An arginine flanked by glutamates stands out on the strands of our target, a nucleoid-associated protein from Peptococcaceae. An antibody Fv covers this charged patch and the nonpolar side chains nearby. Every structure and outcome here is computed, and nothing has been measured.

Target: MLENLSGVIGDIQKVQEKLKQMTVEAGTEKGTVRVVLNGNQEIMEFYLDRDYLRKTPAEEIQNIIADVFGRAIKESKQMVKDEALKISNNLGLPNIPGLT

Starting Fv: VH: EVQLVESGPALVKPTQTLTLTCSFSGFSLDTRGVRLSWIRQPPGKALEWLALIEYLDDSDYITYSSSLKTRLTISKDTSKSQVVLTMTNMDPVDTATYYCARIDSSPSYVPGGFDLWGRGTLVTVSS VL: QPVLTQPPSASGTPGQRVTISCSGSSSNLGKLFVSWYQQVPGTAPKLLIYGNIFQASGVPDRFSGSKSATSASLAISGLQSEDEADYYCAASRVLFRGGTVFGGGTKLTVL

Folding the sequences together gives this model.
């Protein structure tokens, strides 16, 4: 059990590094707004269509951008949970309350 | 079985328009995260990306090589499971093997690579 | 468009570990995602590594990828005679804005 602490820390560090390479995407149905985050919730890409910007009122654009980022953050957090569960199951660790 | 097959003319004269067809089977282009692309390789030279098409619900998202975009058109025919590339004003330097390739990122959290390639079709541009 | 530079050739003997580099010219690889392809002469390329570090389905564990801000590497451990081929790196954004850039290729010879 105490030897497992060093191994568990090493596995957590591997998961953290892997999550930086993993991504989620959110966007509008026609792809006029698209956002990519990684497992660290860092913005990897943000796309906004030029014609859409020209034709769309500012309040509508603001609401759509906030919605797209909100969905991307939620997806990124879910991705972190999914990876944490995989590591927990592979190590035989009990399910952590609140992770589900 | 999942596959891609390129078809088109083996010989094209300078200034003519090249039309290439990629016939795909065993997967749907209407799946989020699935993309088809054209890539060419001149004899003995490096790979060069040309164009990509991706389905986003009720419309297509299309990207072209910046240096070639005025000469390229990519489209799809979902009823025939085909993607078509048109390249205008062909020149002898466009002699290459043309590949159709797929990116499939779904249902993954990882950005995909070109995981499926056709065998390619050689197009020679000669006067 | 960034240029990806690979050494034009590499070599090794069976059982050795060989590394093939891929570096950006005037811009870093920062938020780009690198993939690696093996091409046996006369055949289409085959995906080895995608997403910087992930092995494609059916690819032996002795093929591995790594990436820093300025470069990426393909490592082949336990080199075998069938590994003799051309190797290409490619880089792109997740959304493919700016398209995909391929490196010039590396011819690997197994001695």
């Amino acid at each position: 059990m105490l030897e497992n602490l060093s191994g568990v820390i090493g596995d957590i560090q591997k998961v953290q590094e892997k999550l930086k390479q993993m991504t989620v995407e959110a966007g509008t149905e026609k792809g006029t707004v698209r956002v990519v985050l990684n497992g660290n919730q860092e913005i990897m890409e943000f796309y906004l269509d030029r014609d859409y910007l020209r034709k769309t009122p500012a309040e509508e654009i603001q609401n759509i951008i906030a919605d797209v980022f909100g969905r991307a953050i939620k997806e990124s957090k879910q991705m972190v949970k999914d990876e944490a569960l995989k590591i927990s199951n592979n190590l035989g660790l009990p399910n952590i309350p609140g992770l589900t | 079985e999942v596959q891609l097959v390129e078809s088109g003319p083996a010989l094209v004269k300078p200034t003519q328009t090249l039309t290439l067809t990629c016939s795909f089977s065993g997967f749907s282009l209407d799946t989020r995260g699935v993309r088809l692309s054209w890539i060419r390789q001149p004899p003995g030279k490096a790979l060069e990306w040309l164009a990509l098409i991706e389905y986003l619900d009720d419309s297509d998202y299309i990207t072209y090589s910046s240096s070639l975009k005025t000469r390229l058109t990519i489209s799809k025919d979902t009823s025939k499971s085909q993607v078509v590339l048109t390249m205008t004003n062909m020149d002898p330097v466009d002699t290459a093997t043309y590949y159709c390739a797929r990116i499939d990122s779904s249902p993954s959290y990882v950005p995909g690579g070109f995981d499926l390639w056709g065998r390619g079709t050689l197009v020679t541009v000669s006067s | 468009q960034p240029v990806l530079t690979q050494p034009p050739s590499a070599s090794g003997t069976p059982g050795q570990r060989v590394t093939i580099s891929c570096s950006g010219s005037s811009s870093n690889l920062g938020k780009l995602f690198v993939s690696w392809y093996q091409q046996v002469p006369g055949t289409a390329p085959k995906l080895l590594i995608y997403g910087n570090i992930f092995q494609a389905s059916g690819v032996p564990d002795r093929f591995s990828g790594s990436k820093s801000a300025t470069s990426a590497s393909l490592a082949i451990s336990g080199l075998q005679s069938e590994d003799e081929a051309d190797y290409y790196c490619a880089a792109s954004r997740v959304l493919f804005r700016g398209g995909t850039v391929f490196g010039g290729g590396t011819k690997l010879t197994v001695l």

Numbering runs sequentially along each chain. Binder residues are marked heavy or light, and all others belong to the target.

## Mutant 1: light V94L

Light V94, in CDR-L3, rests on V36 and hydrogen-bonds to E45 through its backbone. Swapping it for leucine gives a large predicted regression from the starting design.

Leucine keeps V36 and reaches T23, but the bond to E45 disappears, and light F33 leaves Q21. The longer branched side chain may shift the loop's backbone out of bonding position.

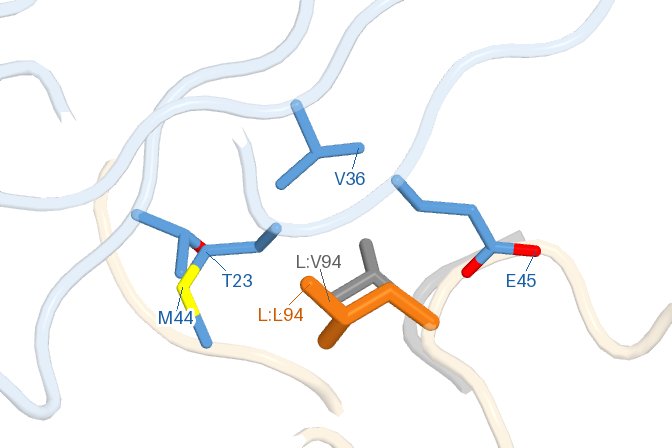
Light V94L, with the old side chain gray, the new one orange and target T23, V36, M44 and E45 blue. The close-ups each come from a single predicted structure, whose polar contacts are dashed; a bond that most other predictions lack is treated as absent in the text.

## Mutant 2: light L95I

Next door, light L95 lies against E25, R34, V36 and E45, with its own backbone bond to E45. The isoleucine mutant is expected to keep about the same affinity.

Only the E25 contact goes, suggesting that a similar aliphatic shape serves equally well. A tie is not carried forward.

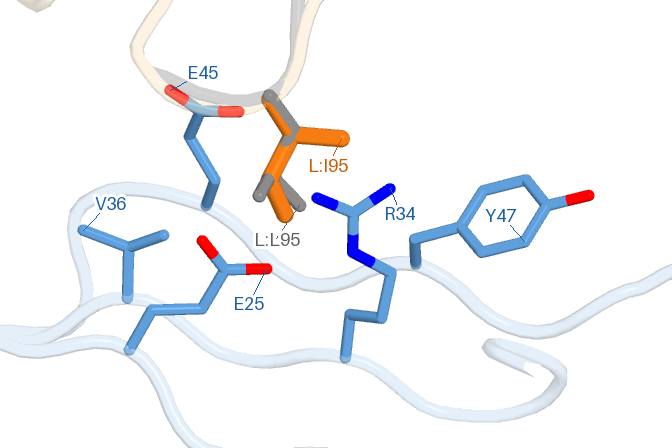
Light L95I among target E25, R34, V36, E45 and Y47.

## Mutant 3: heavy L56H/Y109Q, light G51E/L95W

Heavy Y109, in CDR-H3, contacts M22, V24, M79 and D82, hydrogen-bonds to D82 and pairs backbones with T23. Light L95 sits by R34 and V36, while heavy L56 only grazes E29 through G31 and R34, and light G51 skims Q21. Together, the swaps seem to hurt predicted binding badly.

No reliable pose emerges, so contacts cannot explain the result. Tryptophan might crowd the strands, and glutamine offers the methionines less surface, but neither can be singled out.

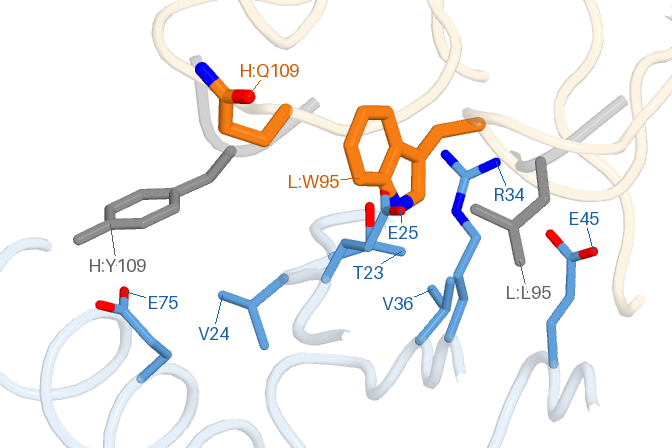
Heavy Y109Q and light L95W laid onto the earlier design's pose, near target T23, V24, R34, V36 and E45.

## Mutant 4: light R97N

Light R97 leans on Y47. With asparagine there, the modelled complex seems about as tightly bound.

The shorter residue still reaches Y47, so arginine's length and charge appear dispensable.

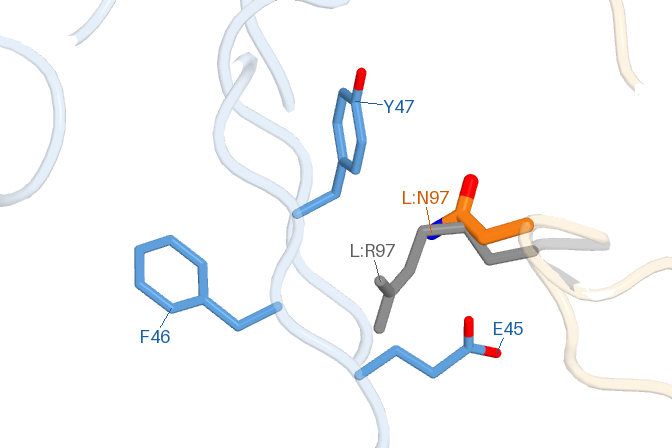
Light R97N beside target E45, F46 and Y47.

## Mutant 5: light V94H

Histidine replaces light V94, the residue touching V36 and bonding to E45. Predicted affinity is roughly retained.

Both interactions survive, and histidine adds a hydrogen bond to T23, while light F33 again leaves Q21. A new hydrogen bond need not bring a net gain, since its partners must first give up water.

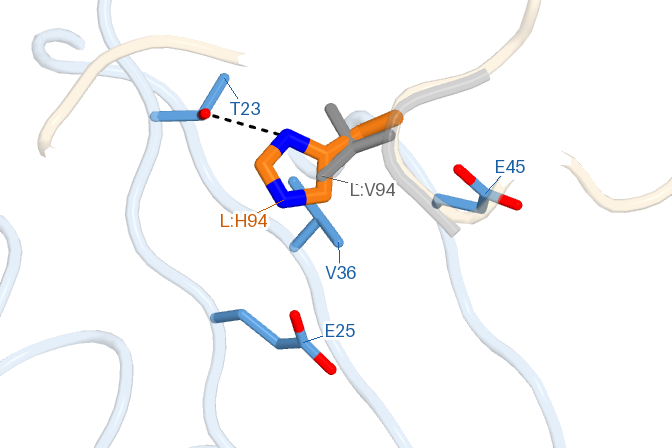
Light V94H with target T23, E25, V36 and E45.

## Mutant 6: light V94Y

A larger ring now takes the place of light V94 over V36. The prediction is essentially no change from the best design so far.

Tyrosine holds V36 and the backbone bond to E45, and picks up E25 as light L95 loses it. Light F33 leaves Q21 in all three swaps here, so neither that loss nor size alone explains leucine's result. The backbone bond, which only leucine breaks, is the likelier cause.

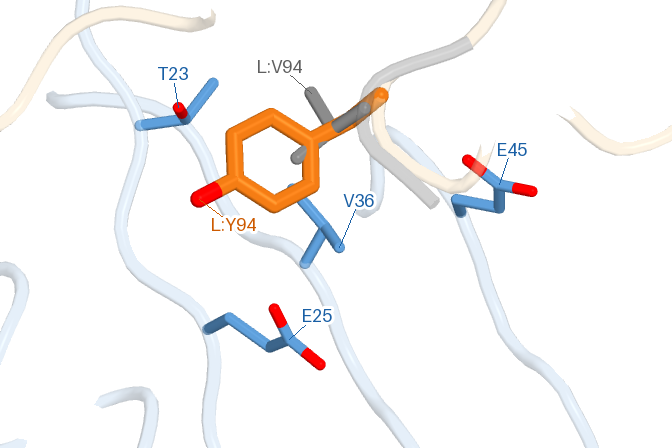
Light V94Y with target T23, E25, V36 and E45.

## Mutant 7: light F54L

Light F54, in CDR-L2, lies against the helical residues K18 and Q21. The leucine mutant is expected to lose affinity.

Leucine finds no lasting contact, and new CDR-H3 interactions with M22 and T23 do not compensate. The flat ring probably reaches the carbon stems of lysine and glutamine where leucine falls short.

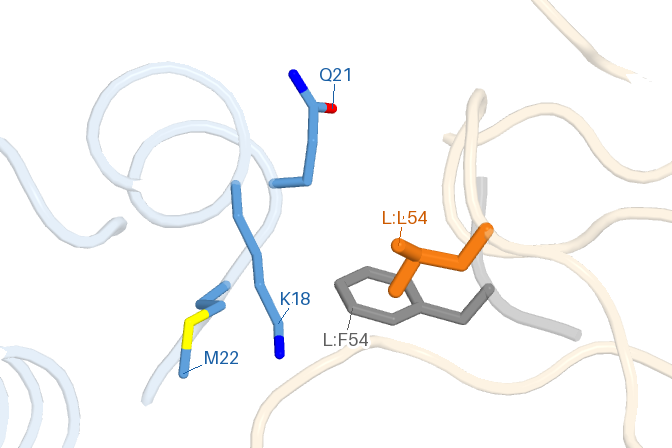
Light F54L near target K18, Q21 and M22.

## Mutant 8: heavy S59A, light F33L/F54I/L95H

Light F33 touches Q21, T23 and M44, light F54 covers K18 and Q21, and light L95 occupies the patch around V36. Heavy S59 merely brushes K30. This combination seems very harmful to predicted binding.

The complex cannot be placed with confidence, leaving no contacts to interpret. Removing the ring from light F54 may contribute, as the preceding mutant suggests.

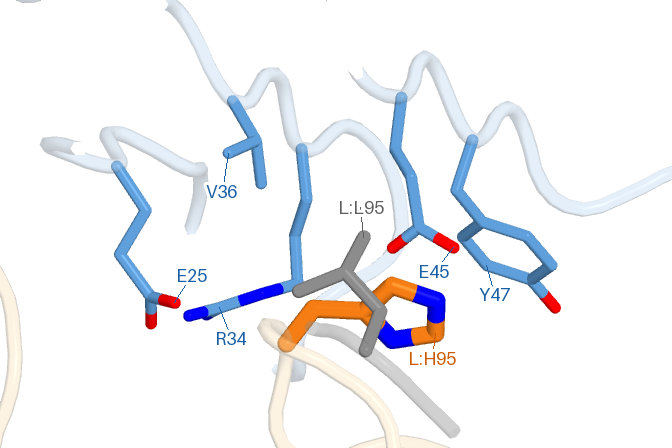
Light L95H with target E25, R34, V36, E45 and Y47.

## Mutant 9: heavy D57G

Heavy D57, in CDR-H2, presses against E29, putting two negative charges together. With glycine there, the modelled complex seems more tightly bound.

Glycine hardly meets E29, and heavy S59 gains a hydrogen bond to the K30 backbone. Relief of repulsion is the likely reason, perhaps aided by glycine's flexibility, although heavy E54 now sits near the like-charged E25. This becomes the best design so far, and later mutants inherit the swap.

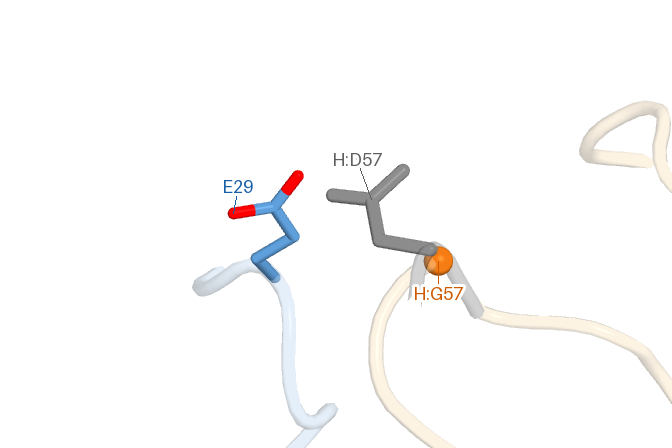
Heavy D57G next to target E29.

## Mutant 10: light L95Y

Tyrosine replaces light L95 amid E25, R34, V36 and E45. Predicted affinity is diminished versus the best design so far.

The ring keeps R34 and E45, including the backbone bond, and reaches Y47, but gives up E25 and V36. Heavy L56 also loses R34, and heavy S59 its bond to K30. This spot seems to suit a compact aliphatic residue, with a ring disturbing the neighbouring heavy loop.

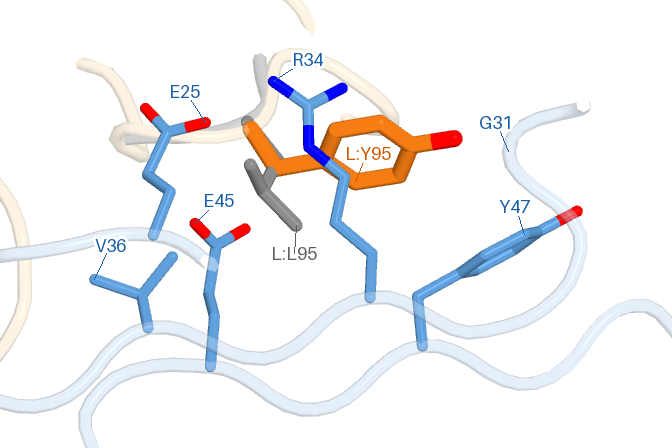
Light L95Y among target E25, R34, V36, E45 and Y47.

## Mutant 11: light N52L

Light N52 hydrogen-bonds to Q21. Swapping it for leucine is a predicted step back.

Leucine is similar in size but has no amide, and it scarcely contacts Q21. The missing hydrogen bond probably accounts for the loss.

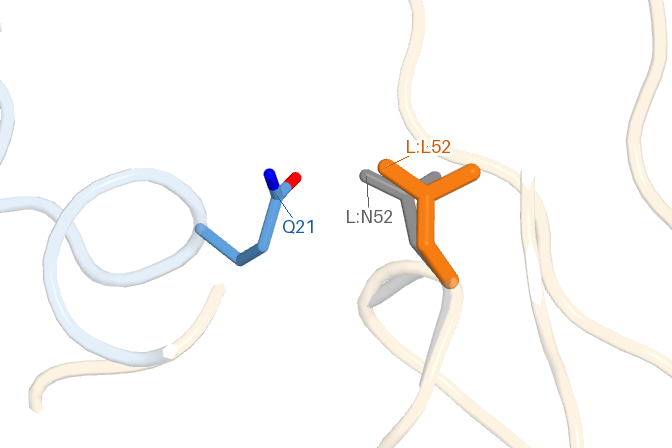
Light N52L beside target Q21.

## Mutant 12: heavy Y109V

Heavy Y109 spans M22, V24 and M79 and hydrogen-bonds to D82. The valine mutant is expected to bind more weakly.

Valine retains both methionines and the backbone pairing with T23 but loses V24 and D82. Other heavy-chain contacts shift too, yet the simplest reading is that this position needs the reach to meet D82.

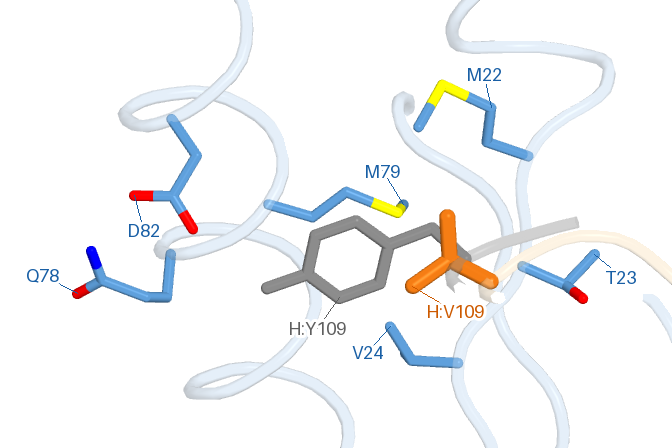
Heavy Y109V with target M22, T23, V24, M79 and D82.

## Mutant 13: heavy E54D/G57H/D58I, light R93Y

Heavy E54 forms a salt bridge with R34 near E25, heavy G57 grazes E29, heavy D58 touches E29 and K30, and light R93 rests on E45. Together, these swaps seem not to matter for predicted binding.

Heavy D54 keeps the bridge, heavy I58 keeps K30, light Y93 keeps E45, and heavy H57 has no stable partner. Two acid pairings vanish and E25 gains hydrogen bonds, but heavy S59 loses its bond to K30. Gains and losses may cancel, and the set is left behind.

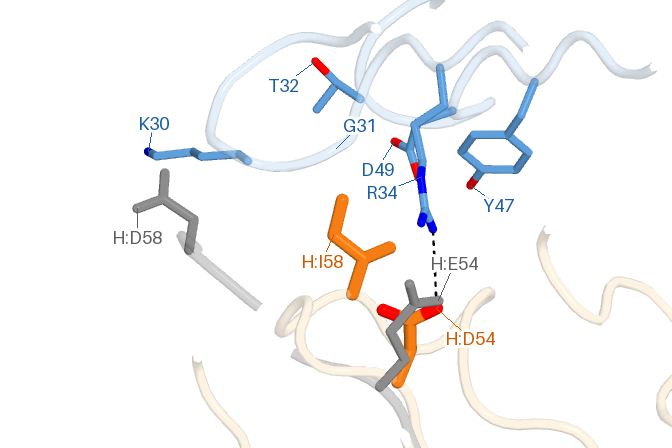
Heavy E54D/D58I, with the old binder laid onto the new pose, near target K30, R34 and Y47.

## Mutant 14: heavy R32H/D58N/S59A, light I53A

Heavy R32 skims E25 and T28, heavy D58 meets E29 and K30, heavy S59 bonds to the K30 backbone, and light I53 touches Q21. With all four swapped, the modelled complex seems more loosely bound.

Heavy N58 hydrogen-bonds to E29, and heavy R35 gains a salt bridge with E25. However, heavy A59 only rests against K30, light A53 nearly loses Q21, and heavy H32 makes no lasting contact. The lost hydroxyl and packing may outweigh the additions, though no swap is isolated.

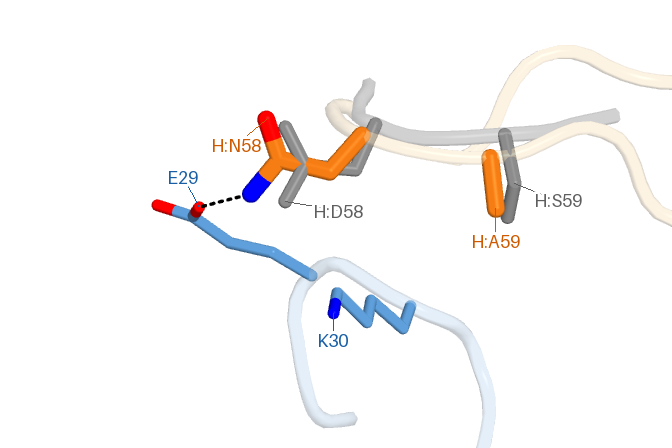
Heavy D58N/S59A beside target E29 and K30.

## Mutant 15: heavy Y109R, light G30D/K31F/R97Q

Heavy Y109 bonds to D82 beside the methionines. Light K31 touches M44 and bonds to the I43 backbone, light R97 leans on Y47, and light G30 has no regular partner. Predicted affinity improves, and all four swaps are kept.

Heavy R109 retains M22, M79 and the T23 pairing while forming a salt bridge with D82. Light Q97 keeps Y47 and hydrogen-bonds to E45 and the F46 backbone. Light F31 covers M44, which light D30 just brushes. Elsewhere, heavy R32 and light R93 bond to the backbones of E29 and M44, respectively. The new polar links plausibly help, but credit belongs to the set.

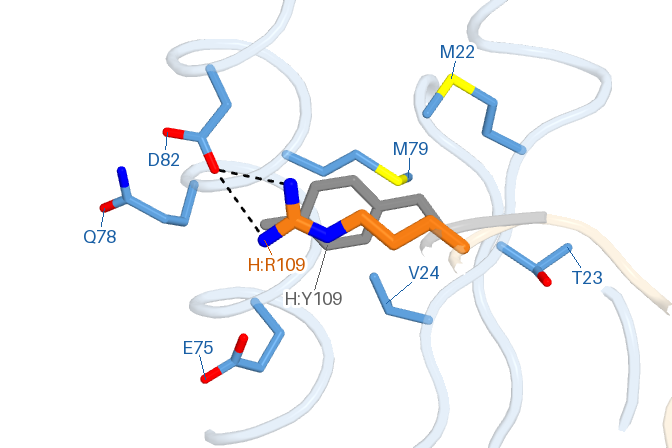
Heavy Y109R with target M22, T23, V24, M79 and D82.

## What this target wants

The overall best design carries heavy D57G/Y109R and light G30D/K31F/R97Q. Its predicted binding is far better than the start's, with moderate confidence in the interface.

Final Fv: VH: EVQLVESGPALVKPTQTLTLTCSFSGFSLDTRGVRLSWIRQPPGKALEWLALIEYLGDSDYITYSSSLKTRLTISKDTSKSQVVLTMTNMDPVDTATYYCARIDSSPSRVPGGFDLWGRGTLVTVSS VL: QPVLTQPPSASGTPGQRVTISCSGSSSNLDFLFVSWYQQVPGTAPKLLIYGNIFQASGVPDRFSGSKSATSASLAISGLQSEDEADYYCAASRVLFQGGTVFGGGTKLTVL

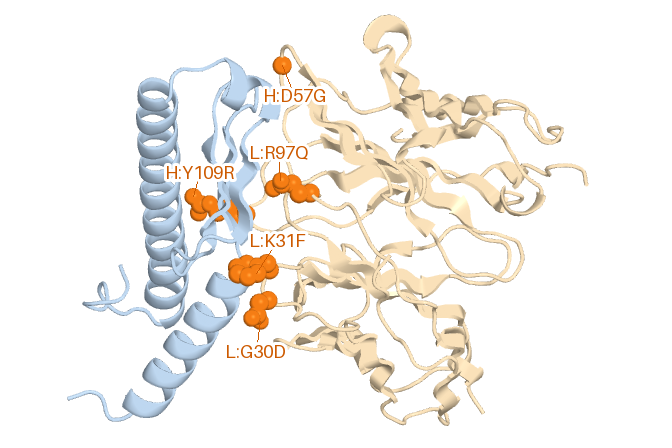
The final complex, with the target pale blue, the binder pale orange and side chains that differ from the start as orange spheres.

Along the strands, the predictions favor backbone bonds from light 94 and 95 to E45, with a compact aliphatic side chain at light 95 covering V36. Near Q21, they favor an amide at light 52 and an aromatic ring at light 54. Heavy 109 does best with a long side chain that lies along M22 and M79 and offers D82 a polar or positive tip. The best design also has an acid at heavy 54 facing R34, a ring at light 31 and glutamine at light 97, though none is tested alone.

The predictions disfavor an acid at heavy 57 beside E29, leucine at light 94, tyrosine at light 95, and swaps that give up contact with Q21 or D82.